A tyrosine on a helix near the end of the chain marks this site, with a histidine and several glutamates nearby. The target is a DUF5678 domain-containing protein from Chloroflexota, possibly one domain of it, and the binder is a nanobody. Every structure here, and every gain, loss or tie, is a computed estimate rather than a measurement.

Target sequence: MNTAAKSTDLREDAQLVIDVLSEKENIQLDYSADSVSWLDAYIEEHRAQLDEREKSLLQEKFGAFFGESIRHNYGGRWVKVNSDRWMIVFDEERQMSPFEIIGEHLDHHIELTEVFEHLPDYIHARRN

Starting nanobody: QVQLVESGGGLVQAGGSLRLSCAASGSIGPIIAMGWYRQAPGKERELVAAIRSSGRTKYADSVKGRFTISRDNAKNTVYLQMNSLKPEDTAVYYCNFQILSQRGRRIYVNAYWGKGTPVTVSS

Here is the predicted structure of the unmutated complex.
């Protein structure tokens, strides 16, 4: 979960991830698919070294980054559903928690890059 | 719901080959990735190979050049061809399918795992 009070706090968290990791890892991150793919690999490389407190912190920060990457590429808006839960809402039928997705990747491998790249097809698919 | 059925494991001498397969049964939603993991006694489960819905593959460094992942889209089946097997390849091998799913309005990733198939490579 993320306890941010405002959506601007989430955008600041995402920018902080970009700034800190770009400096630390000597690369240039942004909200592109390539940067999401880089984060996918970064989590894979470091997961085994993280304790539960570290995973919880990274879930908050990387979740904000992942959510901003989705917003920048595919639209949607941040919606606070309660005091400590934020969602990206695409429409009346579709929303997601970027924090939940990142949390699963922190706990075990998922194909985070494939989620990101195929999300617009899923969001825009006609309902039967 | 979805059940994964693995086959093809067993005992083989070093330098030998095995072919694993994993088929999904039941109702299948949209699949974003299929893969193989392994776990040796006393070690954590590790990715061996994955094939994504795009067709892109990835392999653990320890198996590159020796293992090949492939799929049959019509049968919702993933394969792992294991050549030039070494004793350090001994493990239980698990297949994994990842599917984008929805519960109510929430989109999430659902992961399905096989029961595992033992592979033993003797020297």
């Amino acid at each position: 979960m993320n306890t941010a009070a405002k959506s601007t706090d989430l955008r600041e968290d995402a920018q902080l991830v970009i700034d800190v990791l770009s400096e630390k890892e000597n690369i240039q991150l942004d909200y592109s698919a390539d940067s999401v793919s880089w984060l996918d690999a970064y989590i894979e490389e470091h997961r085994a070294q993280l304790d539960e407190r570290e995973k919880s912190l990274l879930q908050e920060k990387f979740g904000a980054f992942f959510g901003e990457s989705i917003r920048h590429n595919y639209g949607g808006r941040w919606v606070k559903v309660n005091s400590d839960r934020w969602m990206i809402v695409f429409d009346e039928e579709r929303q997601m928690s970027p924090f939940e997705i990142i949390g699963e990747h922190l706990d075990h491998h998922i194909e985070l890059t494939e989620v990101f790249e195929h999300l617009p097809d899923y969001i825009h698919a006609r309902r039967n | 719901q979805v059940q994964l059925v693995e086959s093809g494991g067993g005992l083989v001498q070093a330098g030998g080959s095995l072919r694993l397969s994993c088929a999904a049964s039941g109702s299948i939603g949209p699949i974003i990735a299929m893969g193989w993991y392994r776990q040796a006694p006393g070690k954590e489960r590790e990715l061996v190979a994955a094939i994504r819905s795009s067709g892109r593959t990835k392999y653990a460094d320890s198996v590159k050049g020796r293992f090949t992942i492939s799929r049959d889209n019509a049968k919702n089946t993933v394969y792992l061809q294991m050549n030039s097997l070494k004793p350090e390849d001994t493990a239980v091998y698990y297949c994994n399918f990842q599917i984008l799913s929805q519960r109510g309005r929430r989109i999430y990733v659902n992961a399905y795992w096989g029961k595992g198939t033992p592979v033993t490579v003797s020297s």

Numbering runs sequentially along each chain, without an antibody scheme. Mutated residues are the binder's, and the residues they touch are the target's.

Round 1. In CDR3, L100 rests on that tyrosine, Y122, while N110 has no lasting contact. How should L100M+N110R rank against the starting design in predicted binding?

Result: Above it, becoming the running best. M100 still rests on Y122 and R110 finds no steady partner, so the contacts leave the gain unexplained.

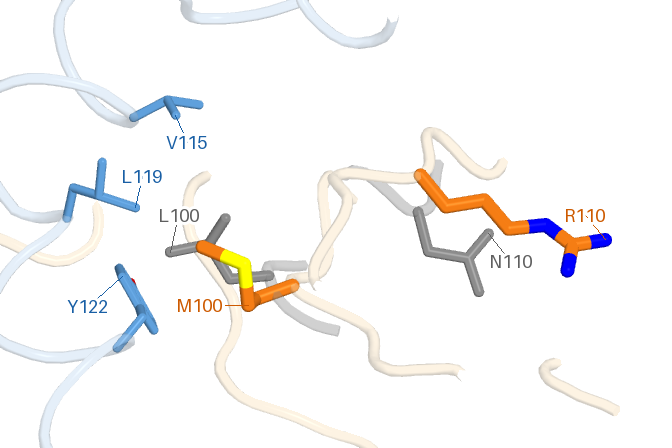
L100M+N110R with target V115, L119 and Y122, showing old side chains in gray, new ones in orange and target residues in blue. The close-ups each come from a single predicted structure, whose polar contacts are dashed; the text goes by what most predictions agree on, which may be fewer bonds.

Round 2. P30 in CDR1 lies against Y122, and I107 in CDR3 touches R94 and pairs backbones with Q95. Can P30F+I107D be regarded as beneficial?

Result: No, it is predicted to be detrimental and is dropped. F30 adds H118, and D107 forms a salt bridge with R94 and a hydrogen bond to Y122. Partly burying a carboxylate may cost more than these bonds repay, though either mutation could be responsible.

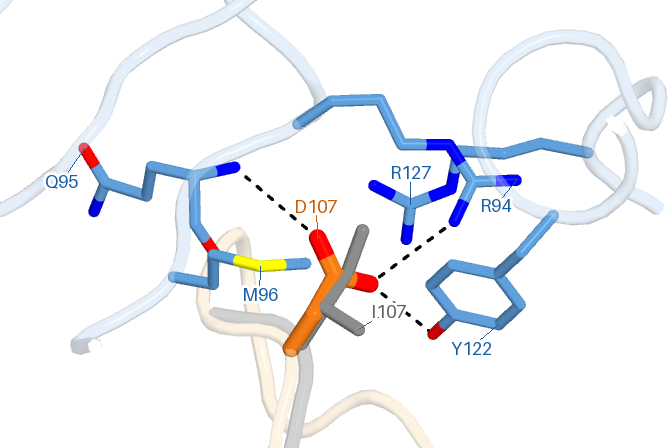
I107D with target R94, Q95, M96 and Y122.

Round 3. I32 in CDR1 sits on E114, V115 and Y122, while R52 in CDR2 forms a salt bridge with E111. Is there any binding benefit from I32D+R52Q?

Result: None; it is a large predicted liability and is discarded. No reliable pose emerges. Adding an acid and removing a base plausibly both suit this acidic helix poorly.

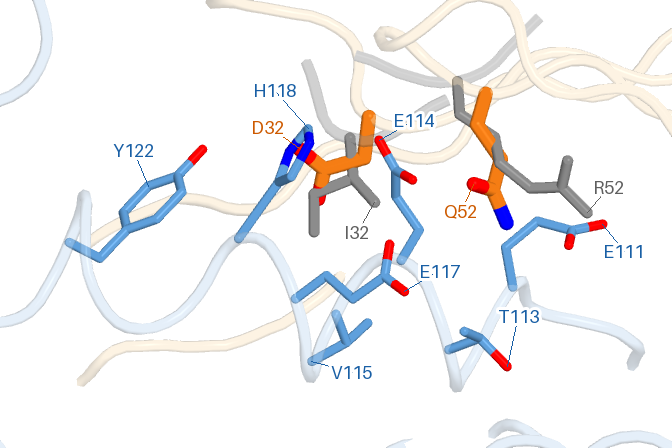
I32D+R52Q with target E111, E114, V115 and Y122.

Round 4. P30 touches Y122. In CDR3, Q98 hydrogen-bonds to the backbone of H109 and E111, and Q102 to R127 and the backbone of E93. Is P30R+Q98N+Q102M expected to increase affinity?

Result: Yes, an increase is expected, and this becomes the running best. R30 lies along H118 and Y122 and forms a salt bridge with D121. N98 keeps the bond to E111, and M102 settles against R94 and Y122. The new charge pair is a plausible contributor, but the mutations arrive together.

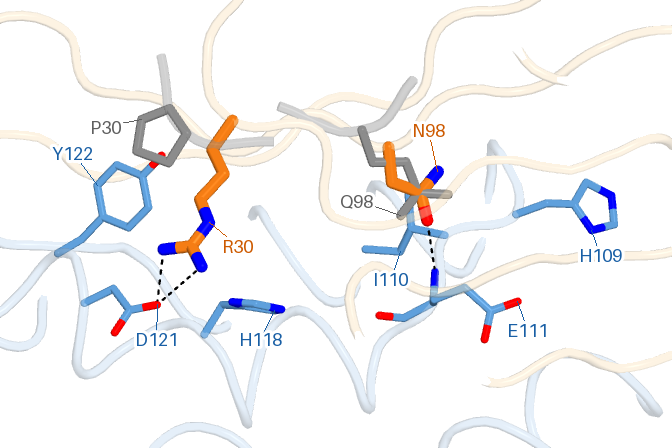
Q98N and P30R with target I110, E111, H118, D121 and Y122.

Round 5. In CDR3, S101 grazes Y122, while R106 covers M87 and pairs with E100, close to the like-charged R85. Is S101I+R106S beneficial, detrimental or neutral?

Result: Detrimental in the prediction, so it is set aside. I101 finds no stable contact, and S106 offers only a hydrogen bond to Q95. Serine may be too short to cover M87.

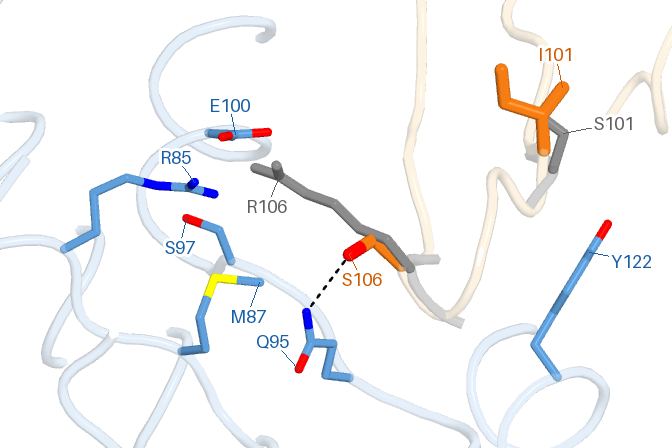
R106S+S101I with target M87, Q95, E100 and Y122.

Round 6. R52 makes salt bridges to E111 and E114. Would R52N strengthen the binder's grip?

Result: No, the modelled grip weakens, and arginine stays. N52 touches both glutamates and hydrogen-bonds to E114, but the binder's S53 and N98 lose their bonds to H118 and E111. A short amide apparently cannot offset the lost charge pairing and the loosening around it.

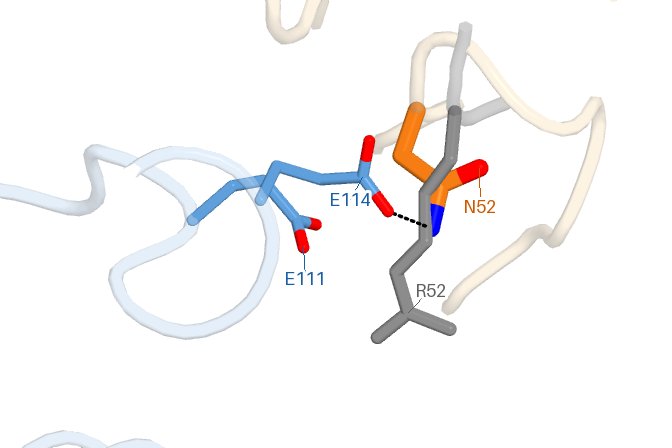
R52N with target E111 and E114.

Round 7. R30 engages H118, D121 and Y122, I32 contacts E114, V115 and H118, and R110 brushes E104. Where should R30S+I32F+R110L rank against the running best?

Result: Far below it in predicted binding, so it is dropped. S30 only skims Y122, F32 keeps the isoleucine's partners, and L110 has no steady contact. Losing the D121 salt bridge or crowding the helix with a ring could each contribute.

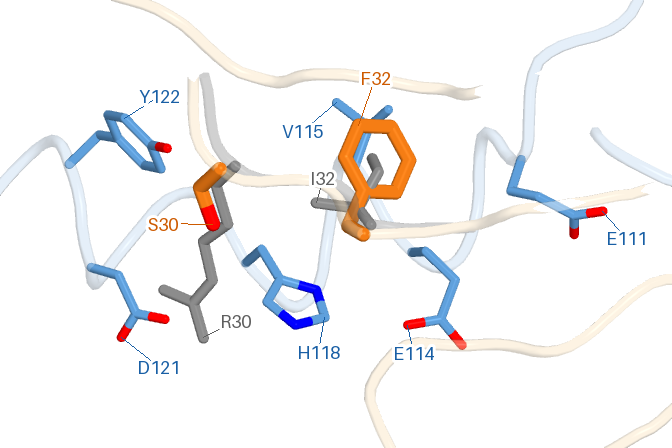
I32F and R30S with target V115, H118, D121 and Y122.

Round 8. M100 nestles among H118, L119 and Y122, and I107 leans on Y122 and I123. Can M100Y+I107D be considered helpful for engaging the target?

Result: No, it is predicted to be highly detrimental and is discarded. The complex cannot be placed with confidence. A rigid ring and an acid may both fit this largely nonpolar patch badly.

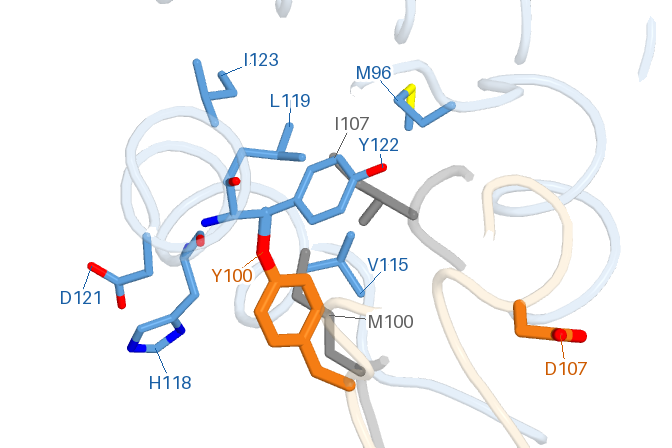
M100Y+I107D with target H118, L119, Y122 and I123.

Round 9. A111 in CDR3 touches H108, and its backbone hydrogen-bonds to E104. Does A111W bring any binding benefit?

Result: None; it is a predicted liability, and alanine stays. W111 contacts H108 and I110, but the E104 bond disappears. The bulky ring probably displaces the backbone.

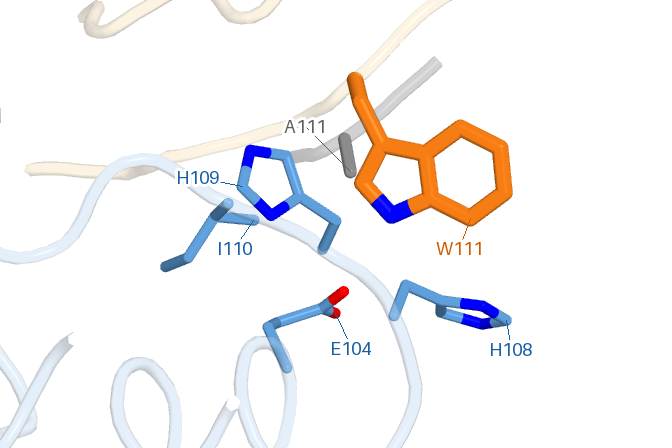
A111W with target E104, H108 and I110.

Round 10. V109 in CDR3 rests against V115. Is V109A expected to raise affinity?

Result: Yes, a rise is expected, giving a new running best. A109 still touches V115, while the binder's M100 now reaches V115 and its I107 reaches F90. The smaller side chain may let the loop settle closer.

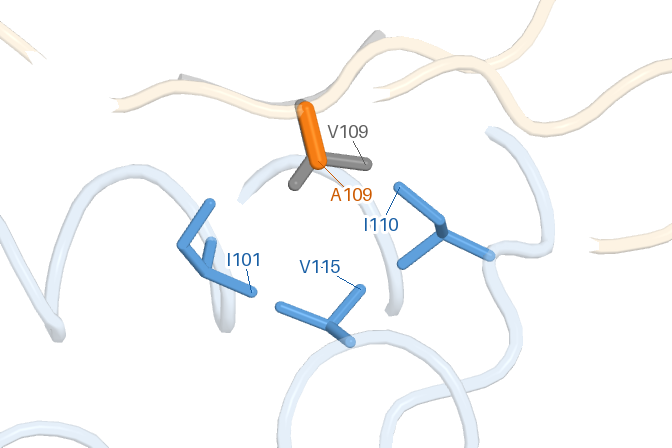
V109A with target I101, I110 and V115.

Round 11. R106 still spans M87 and E100 near R85. Which label suits R106K: beneficial, detrimental or neutral?

Result: Neutral, as computed, so arginine stays. K106 reproduces the packing and the salt bridge, suggesting that either long, basic side chain serves.

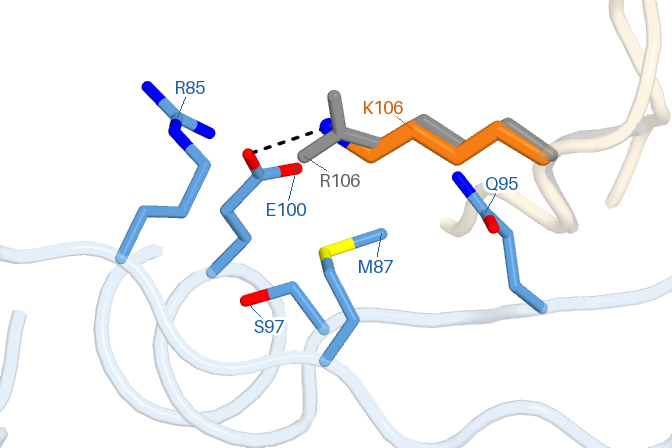
R106K with target R85, M87 and E100.

Round 12. S101 makes only glancing contact with Y122. Would S101G tighten the grip?

Result: No, predicted binding stays roughly where it was, and serine remains. G101 is just as peripheral, so the hydroxyl probably contributes little.

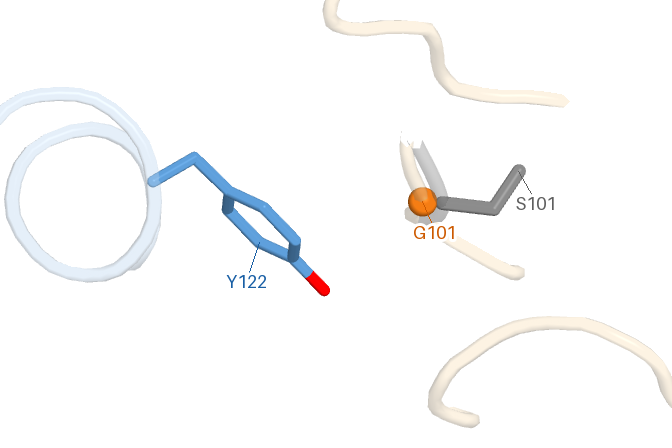
S101G with target Y122.

Round 13. R30 pairs with D121, N98 bonds to the backbone of H109 and E111, and A111 bonds to E104. How should R30K+N98L+A111H rank against the running best?

Result: Far below it in predicted binding, and it is dropped. K30 preserves the salt bridge, but L98 cannot make the amide's hydrogen bonds. H111 trades E104 for H109 and I110, and the binder's framework W113 loses its bond to the H108 backbone. Disruption along this target loop is the likely cause.

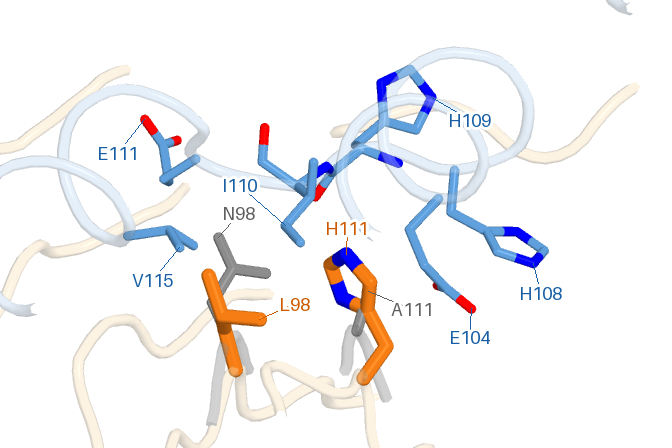
A111H and N98L with target E104, H108, H109, I110 and E111.

Round 14. M102 lies against R94 and Y122. Can the reversion M102Q be regarded as beneficial?

Result: No, it is predicted to be inconsequential, and methionine stays. Q102 touches Y122 and regains its bonds to E93 and R127. Polar and nonpolar contacts seem interchangeable here, suggesting that round 4 owes more to its other mutations.

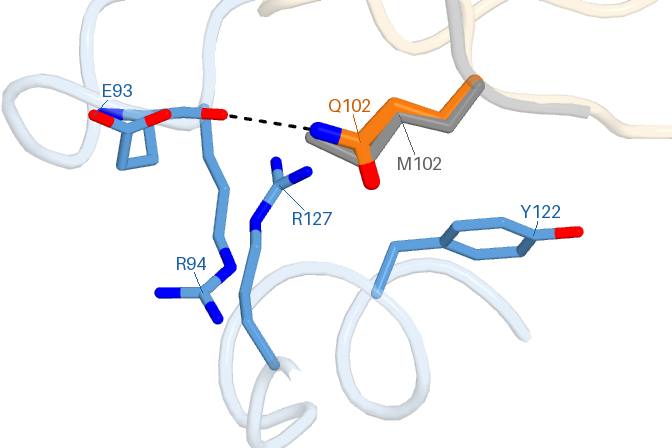
M102Q with target E93, R94, Y122 and R127.

Round 15. R52 pairs with E111 and touches E114, while A111 meets E104 and H108. Is any binding benefit to be had from R52K+A111Y?

Result: None; it is a large predicted liability and is discarded. K52 keeps the salt bridge. Y111 lies on H108 and H109 but loses E104, and the binder's W113 lets go of H108. Bulk at 111 is again suspect, though lysine may share the blame.

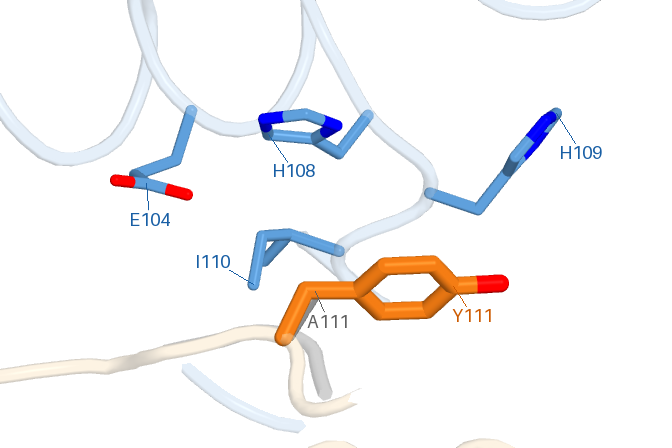
A111Y with target E104, H108 and H109.

Round 16. R52 pairs with E111, R106 engages M87 and E100, and R110 grazes E104 and I110. Is R52L+R106Y+R110V expected to increase affinity?

Result: No, little change is expected, and the running best stands. L52 lies against E111 and E114, Y106 covers M87, and V110 touches E104. The binder's K58 takes over the E111 salt bridge, which may compensate. Neither salt-bridging arginine appears indispensable in this combination.

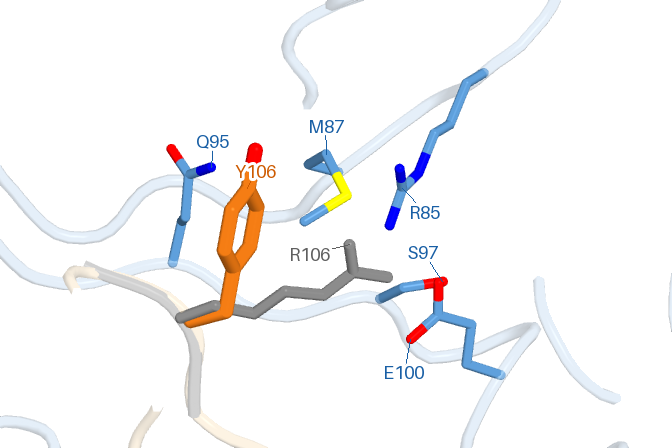
R106Y with target R85, M87 and E100.

The overall best is the round 10 design, carrying P30R+Q98N+L100M+Q102M+V109A+N110R. It is predicted to bind far better than the start, with a confidently modelled interface.

Final sequence: QVQLVESGGGLVQAGGSLRLSCAASGSIGRIIAMGWYRQAPGKERELVAAIRSSGRTKYADSVKGRFTISRDNAKNTVYLQMNSLKPEDTAVYYCNFNIMSMRGRRIYARAYWGKGTPVTVSS

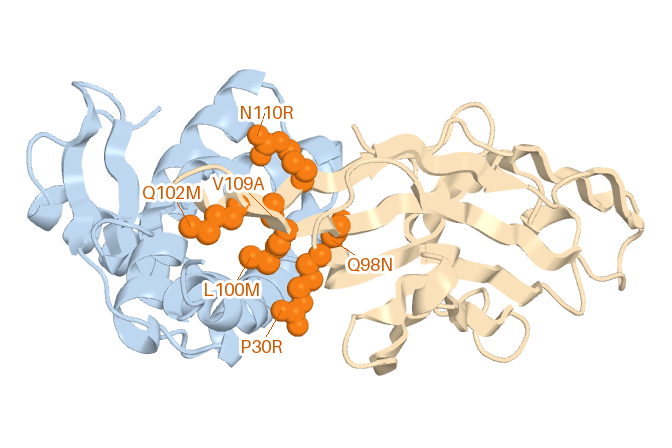
The final complex, with the target in pale blue, the binder in pale orange and side chains that differ from the start as orange spheres.

What does this target want? The predictions favor nonpolar side chains at binder positions 32, 100 and 107, here isoleucine, methionine and isoleucine, over the target surface around V115, H118 and Y122. They favor a basic residue at 30 facing D121, and a salt bridge to E111 from binder position 52 or nearby. An amide at 98 holds the backbone of target H109 and E111, while binder residues 105 and 107 pair backbones with Q95. Position 106 seems to need enough size to cover M87, and 102 accepts methionine or glutamine.

The predictions also favor alanine at binder positions 109 and 111. They count against rings at 111, asparagine at 52 and, less certainly because these appear only in combinations, acids at 32 or 107.